# Editing a minibinder for a Paenibacillus cytoskeletal protein

Our target is a polymer-forming cytoskeletal protein from Paenibacillus.

Target sequence: MTATERGNVKITGVGTASGGDFGSVRITGEAIIQGEMRCERFACTGTCSVEGGLSAKRLRLLGEAVLVGALTADDLRLTGRIEASGGIRARTMVVRGEVSTEGDLETDRLNARGAFDIGGLLNAGQADIRLYGPSRAQDIGGGVISVRRRGFRALKTWFTGSDAPELVAQTIEGDDVYLEHTRADVVRGKRIELGPGCRIGRAEYSESLRRHKSAEVGEARKEQ

Starting binder: MRALRRLRRALASYGVPPFVDLGPGEAASEEVTTPRGRRYLIEVYVDEDGELIVFISRVRRRR

Folding the sequences together gives this model.
């Protein structure tokens, strides 16, 4: 029995490829993919624009990718920037840079250092986020949510920053929630700990609420 | 840092030196121009754990 073997795509330098269903896609340079792309392994060093969605089991990006559509992966590793006009979904996400979408971001596990701009819901079973730039989501949900900011002035675009919050959301809800330098209307959870620089309108907790002396909380309410 | 050198080469930049000698807490930025003429600002930071964090943005032409 002969299984249908999927082809591979390799672009080195400046290139254009059709979309399709492939085994391995490897890009080094500046590429345009004309259509939806589905593959087992997608690797890009440099820049890639996809005129459609991108689906891969393993997706590795070093540089920038811009998708006109949704991104789906099992394992996503990004060093650089990714922008998808549709939603972003993966089982695991490791981000060292910036992720943006007009839709939702959904994953079982998020390990991020950098910034993000999510138009809708950031939903993660576990989120370990270290803020290095302004970040936003409409809402954030999950099981375990940890948002921290280090005191480094690393990038020149961040040197003009002030005491403004680094993460902004309307609602943040999880079982365990730790936040630093976050502004939110409502934070809800079982255990909530508000570190330095938080400005929370209402904290609703069922087990505990702890807060750093610099955290501002407008209303705290323990649920039964 | 081979990953950062590969990224720079892939983006094709005229005479821009590598910034692979960054230690923890150090940052660098540079503009690169791709073969298609797209200009990018690459901002790189090595955090206290030694992890490389990369921000990339398109640069609009100045008048």
């Amino acid at each position: 029995m002969t299984a249908t073997e999927r082809g591979n795509v390799k672009i080195t330098g400046v290139g254009t490829a059709s979309g399709g269903d492939f085994g391995s896609v490897r890009i080094t340079g500046e590429a345009i993919i004309q259509g939806e792309m589905r593959c087992e392994r997608f690797a890009c060093t440099g820049t890639c624009s996809v005129e459609g969605g991108l689906s891969a089991k393993r997706l590795r990006l070093l540089g920038e990718a811009v998708l006109v559509g949704a991104l789906t992966a099992d394992d996503l590793r990004l060093t650089g920037r990714i922008e998808a006009s549709g939603g972003i979904r993966a089982r695991t996400m490791v981000v060292r840079g910036e992720v943006s979408t007009e839709g939702d971001l959904e994953t079982d596990r998020l390990n991020a250092r950098g910034a993000f701009d999510i138009g809708g819901l950031l939903n993660a079973g576990q989120a370990d986020i270290r803020l290095y730039g302004p970040s936003r989501a409409q809402d954030i949900g999950g099981g375990v949510i940890s948002v921290r900011r280090r005191g480094f002035r690393a990038l020149k675009t961040w040197f003009t920053g002030s005491d403004a919050p680094e993460l902004v959301a309307q609602t943040i809800e999880g079982d365990d929630v730790y936040l630093e330098h976050t502004r939110a209307d409502v934070v809800r959870g079982k255990r909530i700990e508000l570190g330095p620089g938080c400005r929370i309108g209402r904290a609703e907790y069922s087990e505990s609420l702890r807060r750093h002396k610099s955290a501002e909380v407008g209303e705290a309410r323990k649920e039964q | 840092m081979r990953a950062l050198r590969r990224l720079r080469r892939a983006l094709a930049s005229y005479g821009v030196p590598p910034f692979v000698d960054l230690g923890p807490g150090e940052a660098a930025s540079e503009e690169v121009t791709t073969p298609r003429g797209r200009r990018y600002l690459i901002e790189v930071y090595v955090d206290e754990d030694g992890e490389l964090i990369v921000f990339i943005s398109r640069v609009r032409r100045r008048r």

Every structure and outcome here is computed, and none is measured.

## 1. Y40N and I53V

We begin in the binder's strands. Y40 touches target T47 and hydrogen-bonds to E64, while I53 rests against target R96, R113 and Y132. According to the prediction, these edits make the binder worse at holding the target. V53 keeps its partners but N40 only grazes E64, so I suspect the missing ring.

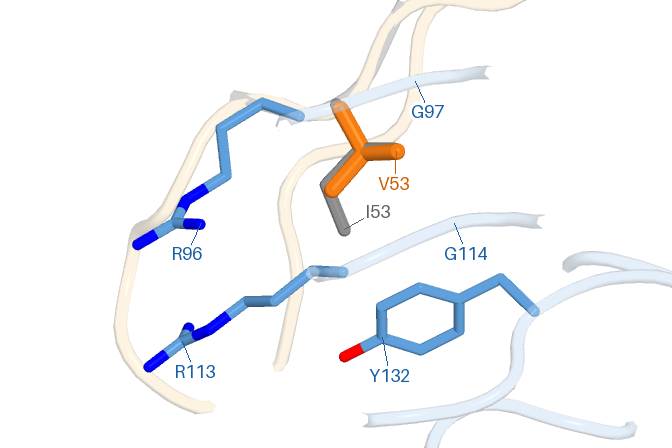
I53V near target R96, R113 and Y132, with the old side chain gray, the new one orange and the target blue. Only one of the repeated predictions is pictured each time, with dashes for its possible hydrogen bonds; the discussion ignores those that don't recur across predictions.

## 2. R6K and E48D

Helix residue R6 brushes target T45, and loop residue E48 forms a salt bridge with target R150. In the model, the pair renders the binder about as sticky as before. Both charges and the bridge survive, which probably explains it. We keep the original.

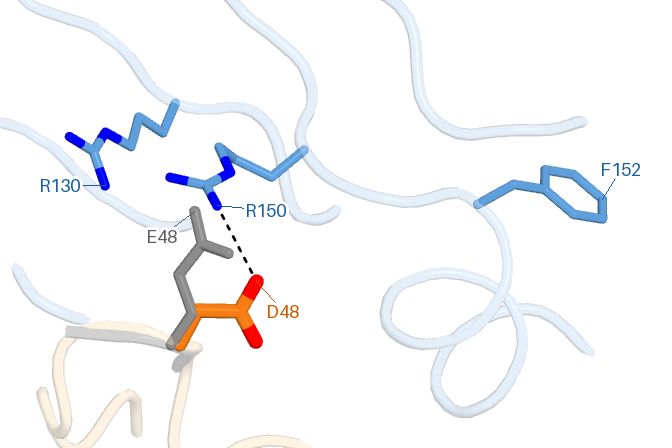
E48D near target R130, R150 and F152.

## 3. R38E and F55V

R38 pairs with target E30. F55, on the third strand, nestles among target G97, E98, G114, Y132, L155 and W158. Make these edits, and predicted binding goes far down. E38 loses the bridge, and V55 reaches only target L155, T157 and W158. Either the reversed charge or the smaller side chain could be responsible.

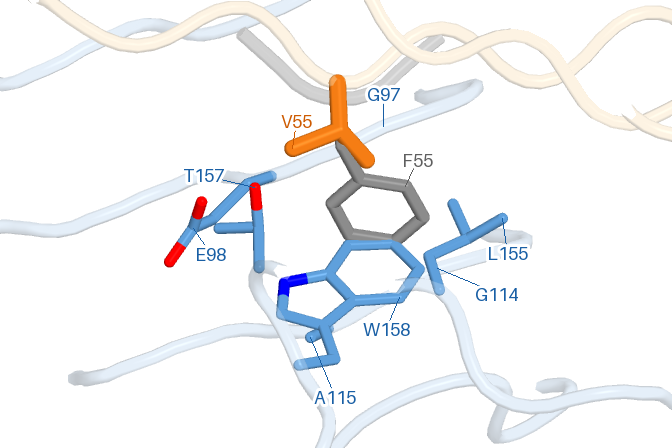
F55V near target G97, E98, G114 and W158.

## 4. L52Q and V54N

On the same strand, L52 skims target T79 and R96. V54 sits against target T79 and G80, and its backbone hydrogen-bonds to that of R96. The result is a far looser predicted binder than the running best. No reliable complex emerges; perhaps polar side chains unsettle this strand.

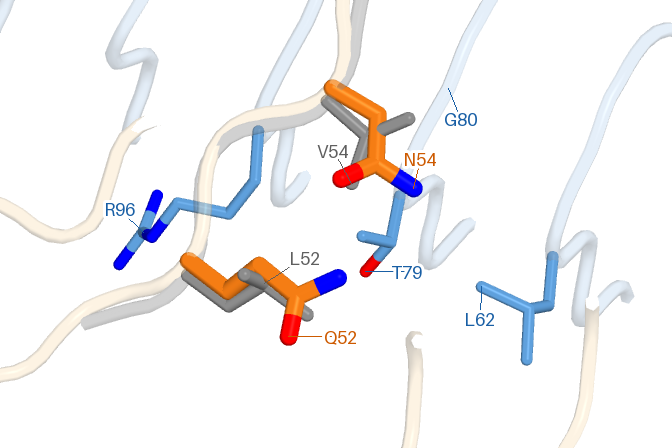
V54N and L52Q near target T79, G80 and R96.

## 5. A27L, R36K and D47E

A27 grazes target A154, and D47 pairs with target R113. Loop residue R36 touches target V14, E30 and I32, hydrogen-bonding to T16 and E30. Our calculation predicts that these edits weaken binding. L27 and E47 find additional partners, but K36 loses the hydrogen bonds and target I32. Lysine may be a poor substitute for arginine's broad tip.

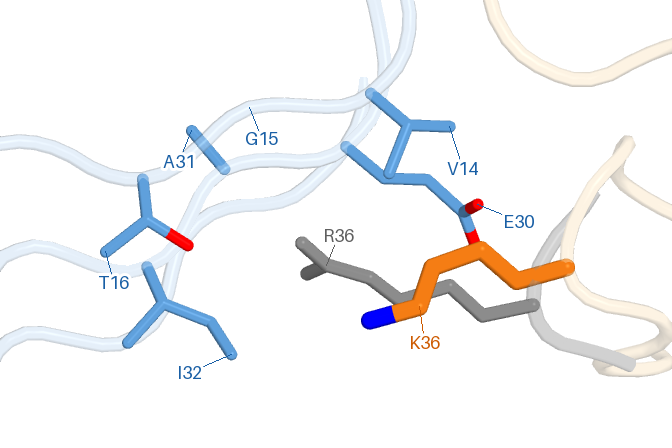
R36K near target V14, T16, E30 and I32.

## 6. Y45L, D47Q and F55Y

Binder Y45 lies against target Y132, F152 and A154, D47 pairs with target R113, and F55 occupies its pocket by target G114. In silico, this trio should sharply lower affinity. The model finds no dependable placement, so we cannot separate the lost ring, lost charge and added hydroxyl.

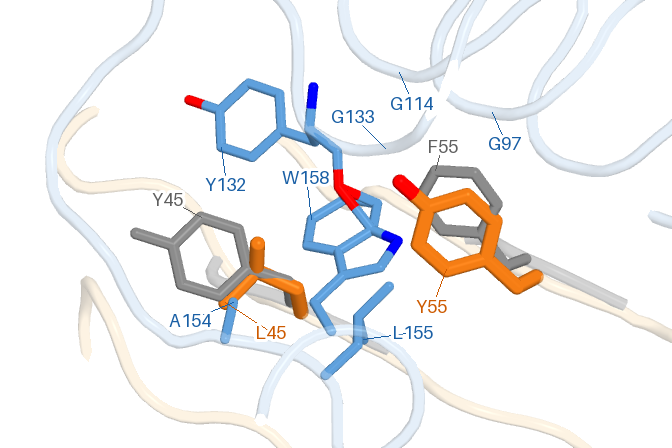
F55Y and Y45L near target G114, Y132 and W158, with the variant laid onto the earlier design's pose.

## 7. A10V and E51K

Helix residue A10 touches target T28 and T45, while E51 bridges to target R96 and leans on R113. The prediction makes this design worse at holding the target. K51 puts positive charge beside R96, a likely repulsion. Valine may also crowd the helix, as binder L7 and L11 lose contacts.

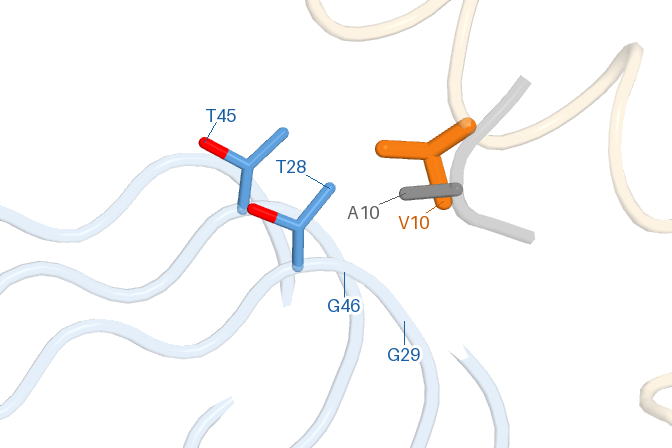
A10V near target T28, T45 and G46.

## 8. V44A and S57K

V44, on the second strand, hardly reaches target L155, and S57, on the third, has no lasting partner. These edits render the modelled binder stickier, giving a new running best. A44 makes no steady contact, but K57 lies against target W158. Lysine's long chain plausibly suits that aromatic surface, though neither edit is tested alone.

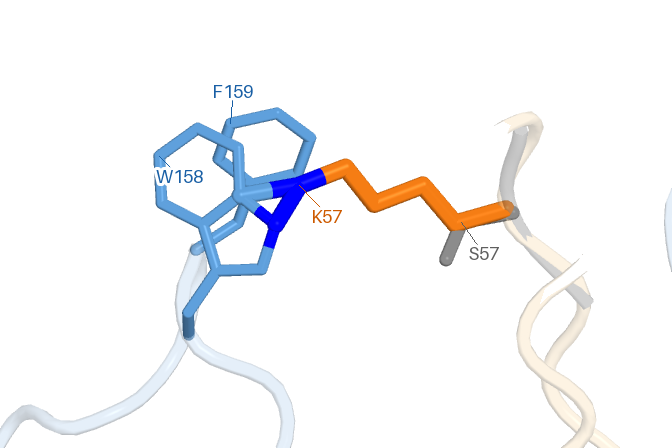
S57K near target W158 and F159.

## 9. E43Q and V59L

E43 grazes target L155 and T157, while loop residue V59 has no regular contact. Make these edits, and predicted binding stays about put. Q43 and binder Y45 now meet target W158, and L59 remains unengaged. Extra contact, then, need not bring a gain, and we keep neither edit.

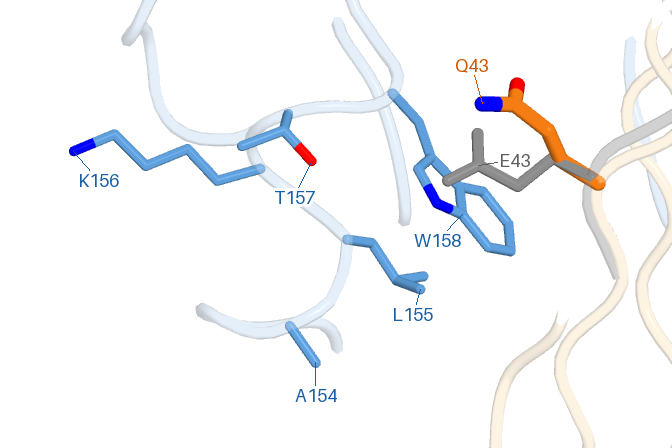
E43Q near target L155, T157 and W158.

## 10. A3E, R8Q and E43Q

Here E43Q comes with edits to helix residues A3, which touches target L62, and R8, which has no steady partner. We get a tighter predicted binder and carry all three forward. E3 still touches L62, Q8 stays unengaged, Q43 meets target W158, and K57 hydrogen-bonds to W158's backbone. Since E43Q brought no gain with V59L, the helix's reduced positive charge may matter against this arginine-rich face.

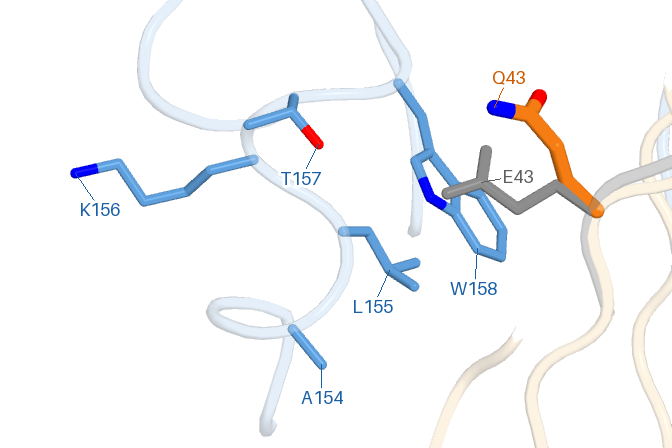
E43Q near target A154, L155 and W158.

## 11. Y40K and Q43E

Y40 currently rests on target T47, and Q43 on target W158. Our calculation predicts weaker binding for this pair. K40 gains a salt bridge to target E64 but leaves T47, E43 shifts to target F159, and K57 loses its hydrogen bond. The bridge apparently cannot repay those losses.

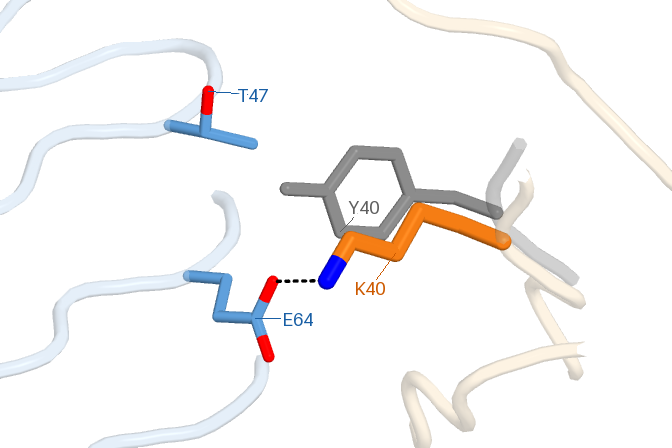
Y40K near target T47 and E64.

## 12. R6I and E51Y

R6 brushes target T45 and L62, and E51 pairs with target R96. In silico, these edits should lower affinity. I6 settles on L62, while Y51 lies along target R96 and R113 without a salt bridge. As with E51K, losing the acid is a likely cost.

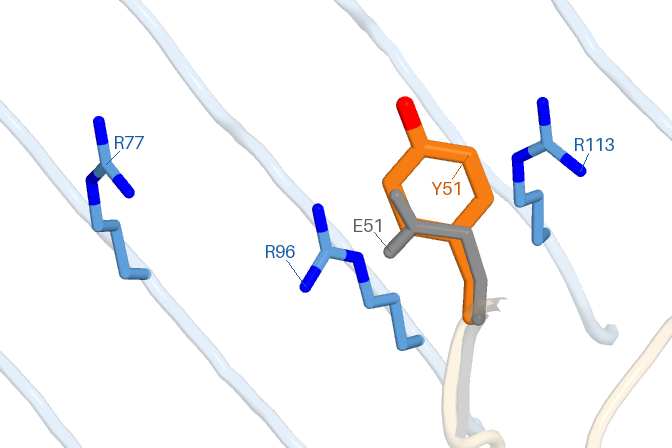
E51Y near target R77, R96 and R113.

## 13. R6A and L11M

In the helix, R6 lightly meets target T45 and L62, and L11 covers target G46 and T47. According to the prediction, the binder now holds the target better, so this becomes the running best. M11 keeps the same partners, A6 grazes T45, and binder Y40 gains contact with target E64. Flexible methionine may fit more comfortably, but the contacts explain little.

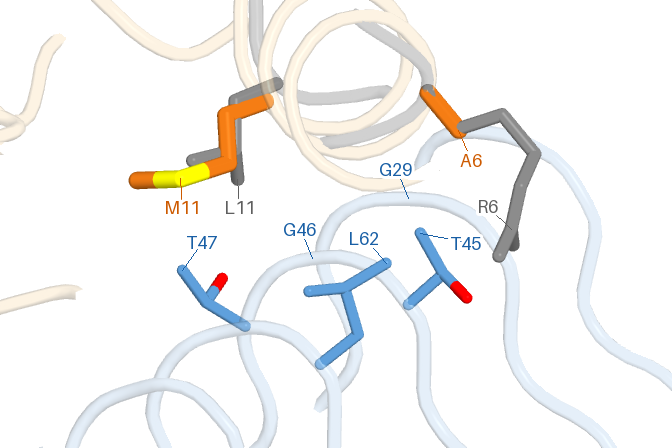
L11M and R6A near target T45, G46, T47 and L62.

## 14. Y45F, D47M and F55L

Binder Y45 touches target Y132, A154, L155 and W158 and hydrogen-bonds to G151's backbone. D47 binds target R113 and Y132, and F55 spans target E98 to F159 across its pocket. These edits render the modelled binder much less sticky. F45 touches only target F159, M47 loses the polar bonds, and L55 leaves target Y132 and W158. Hydrophobicity alone seems insufficient here.

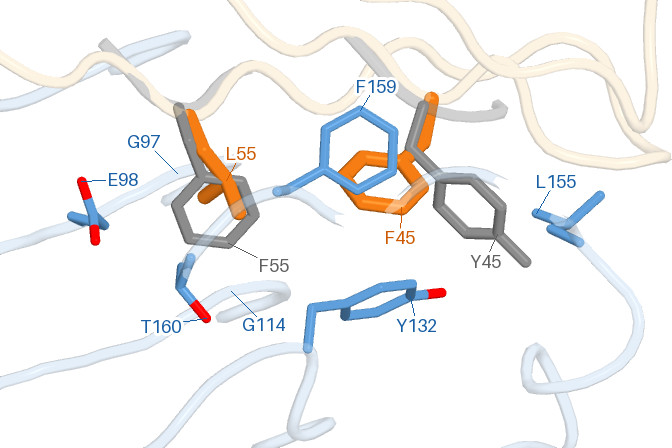
F55L and Y45F near target E98, Y132 and F159.

## 15. Q43L and I56N

Q43 lies on target W158, and I56 covers target G63 and E64. Make these edits, and predicted binding drops steeply. L43 adds target L155, but N56 trades its packing for a hydrogen bond to G63's backbone, and binder L7, A10 and M11 lose contacts. Isoleucine may help seat the helix.

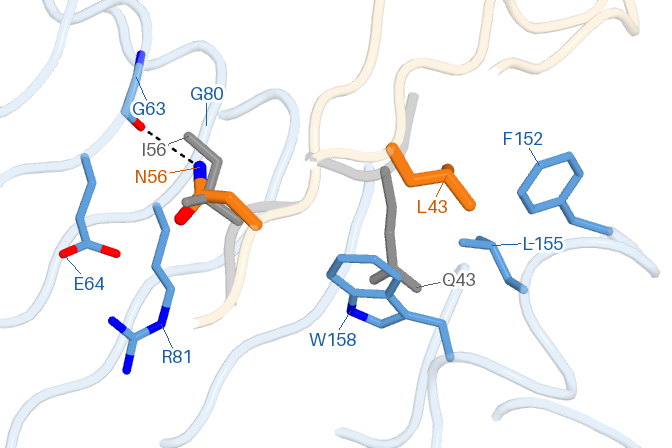
I56N and Q43L near target G63, E64, L155 and W158.

## 16. D49Q, E51P and I56V

Loop residue D49 bridges to target R113 and R130, E51 bridges to target R96, and I56 covers target G63 and E64. The result is a looser predicted binder than the running best. Q49 hydrogen-bonds to target R150 instead, P51 only packs, and V56 loses E64. The vanished salt bridges are the likeliest cause.

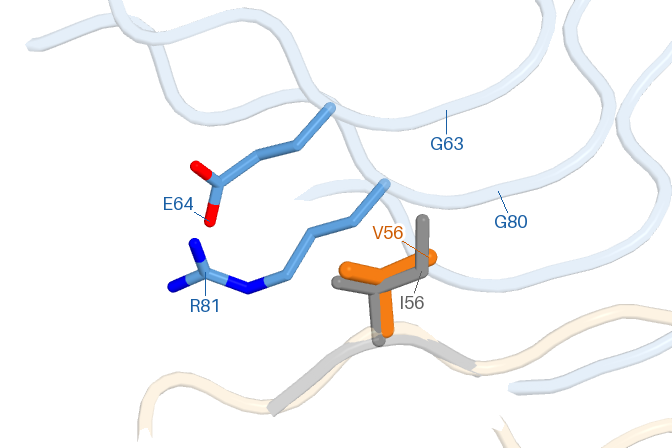
I56V near target G63, E64 and G80.

## 17. L7A and R36K

L7 rests on target L62 and G63, and R36 makes its network around target T16 and E30. Our calculation predicts much weaker binding. A7 has no lasting contact, and K36 again loses its hydrogen bonds. The edits probably loosen the helix and loop together.

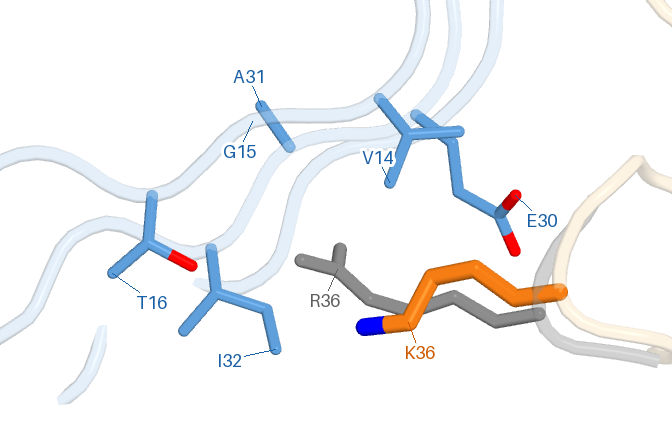
R36K near target V14, T16, E30 and I32.

## What this target wants

Design 13 is the overall best, carrying A3E, R6A, R8Q, L11M, E43Q, V44A and S57K. It is predicted to bind far better than the start, with a confidently modelled interface.

Final binder: MRELRALQRAMASYGVPPFVDLGPGEAASEEVTTPRGRRYLIQAYVDEDGELIVFIKRVRRRR

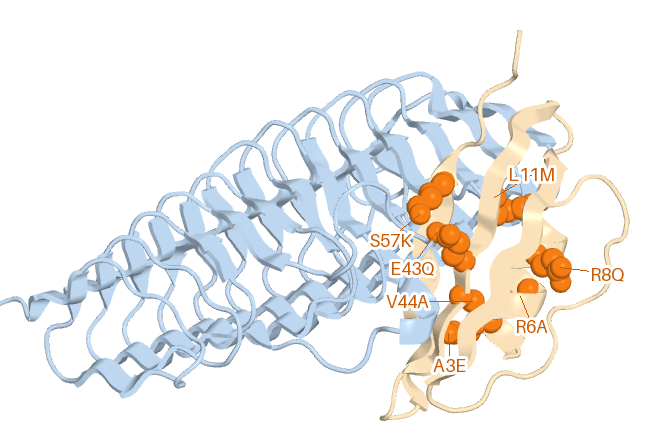
The final complex, with the target pale blue, the binder pale orange and side chains that differ from the start as orange spheres.

Because the edits come in groups, each position's role is an inference. The predictions favor a hydrophobic third strand, with V54 pairing to target R96's backbone, I56 over target G63 and F55 in its pocket. They favor Y45, Q43 and K57 around target W158, and acids at binder positions 47, 48, 49 and 51 facing the target's arginines.

Elsewhere, they favor R36 against target T16 and E30, Y40 over target T47 and E64, and a less positive helix with L7, a small A10 and M11. They suggest avoiding polar replacements at 52, 54 and 56, smaller residues at 7, 40 and 55, lysine at 36, and any loss of negative charge beside target R96 and R113.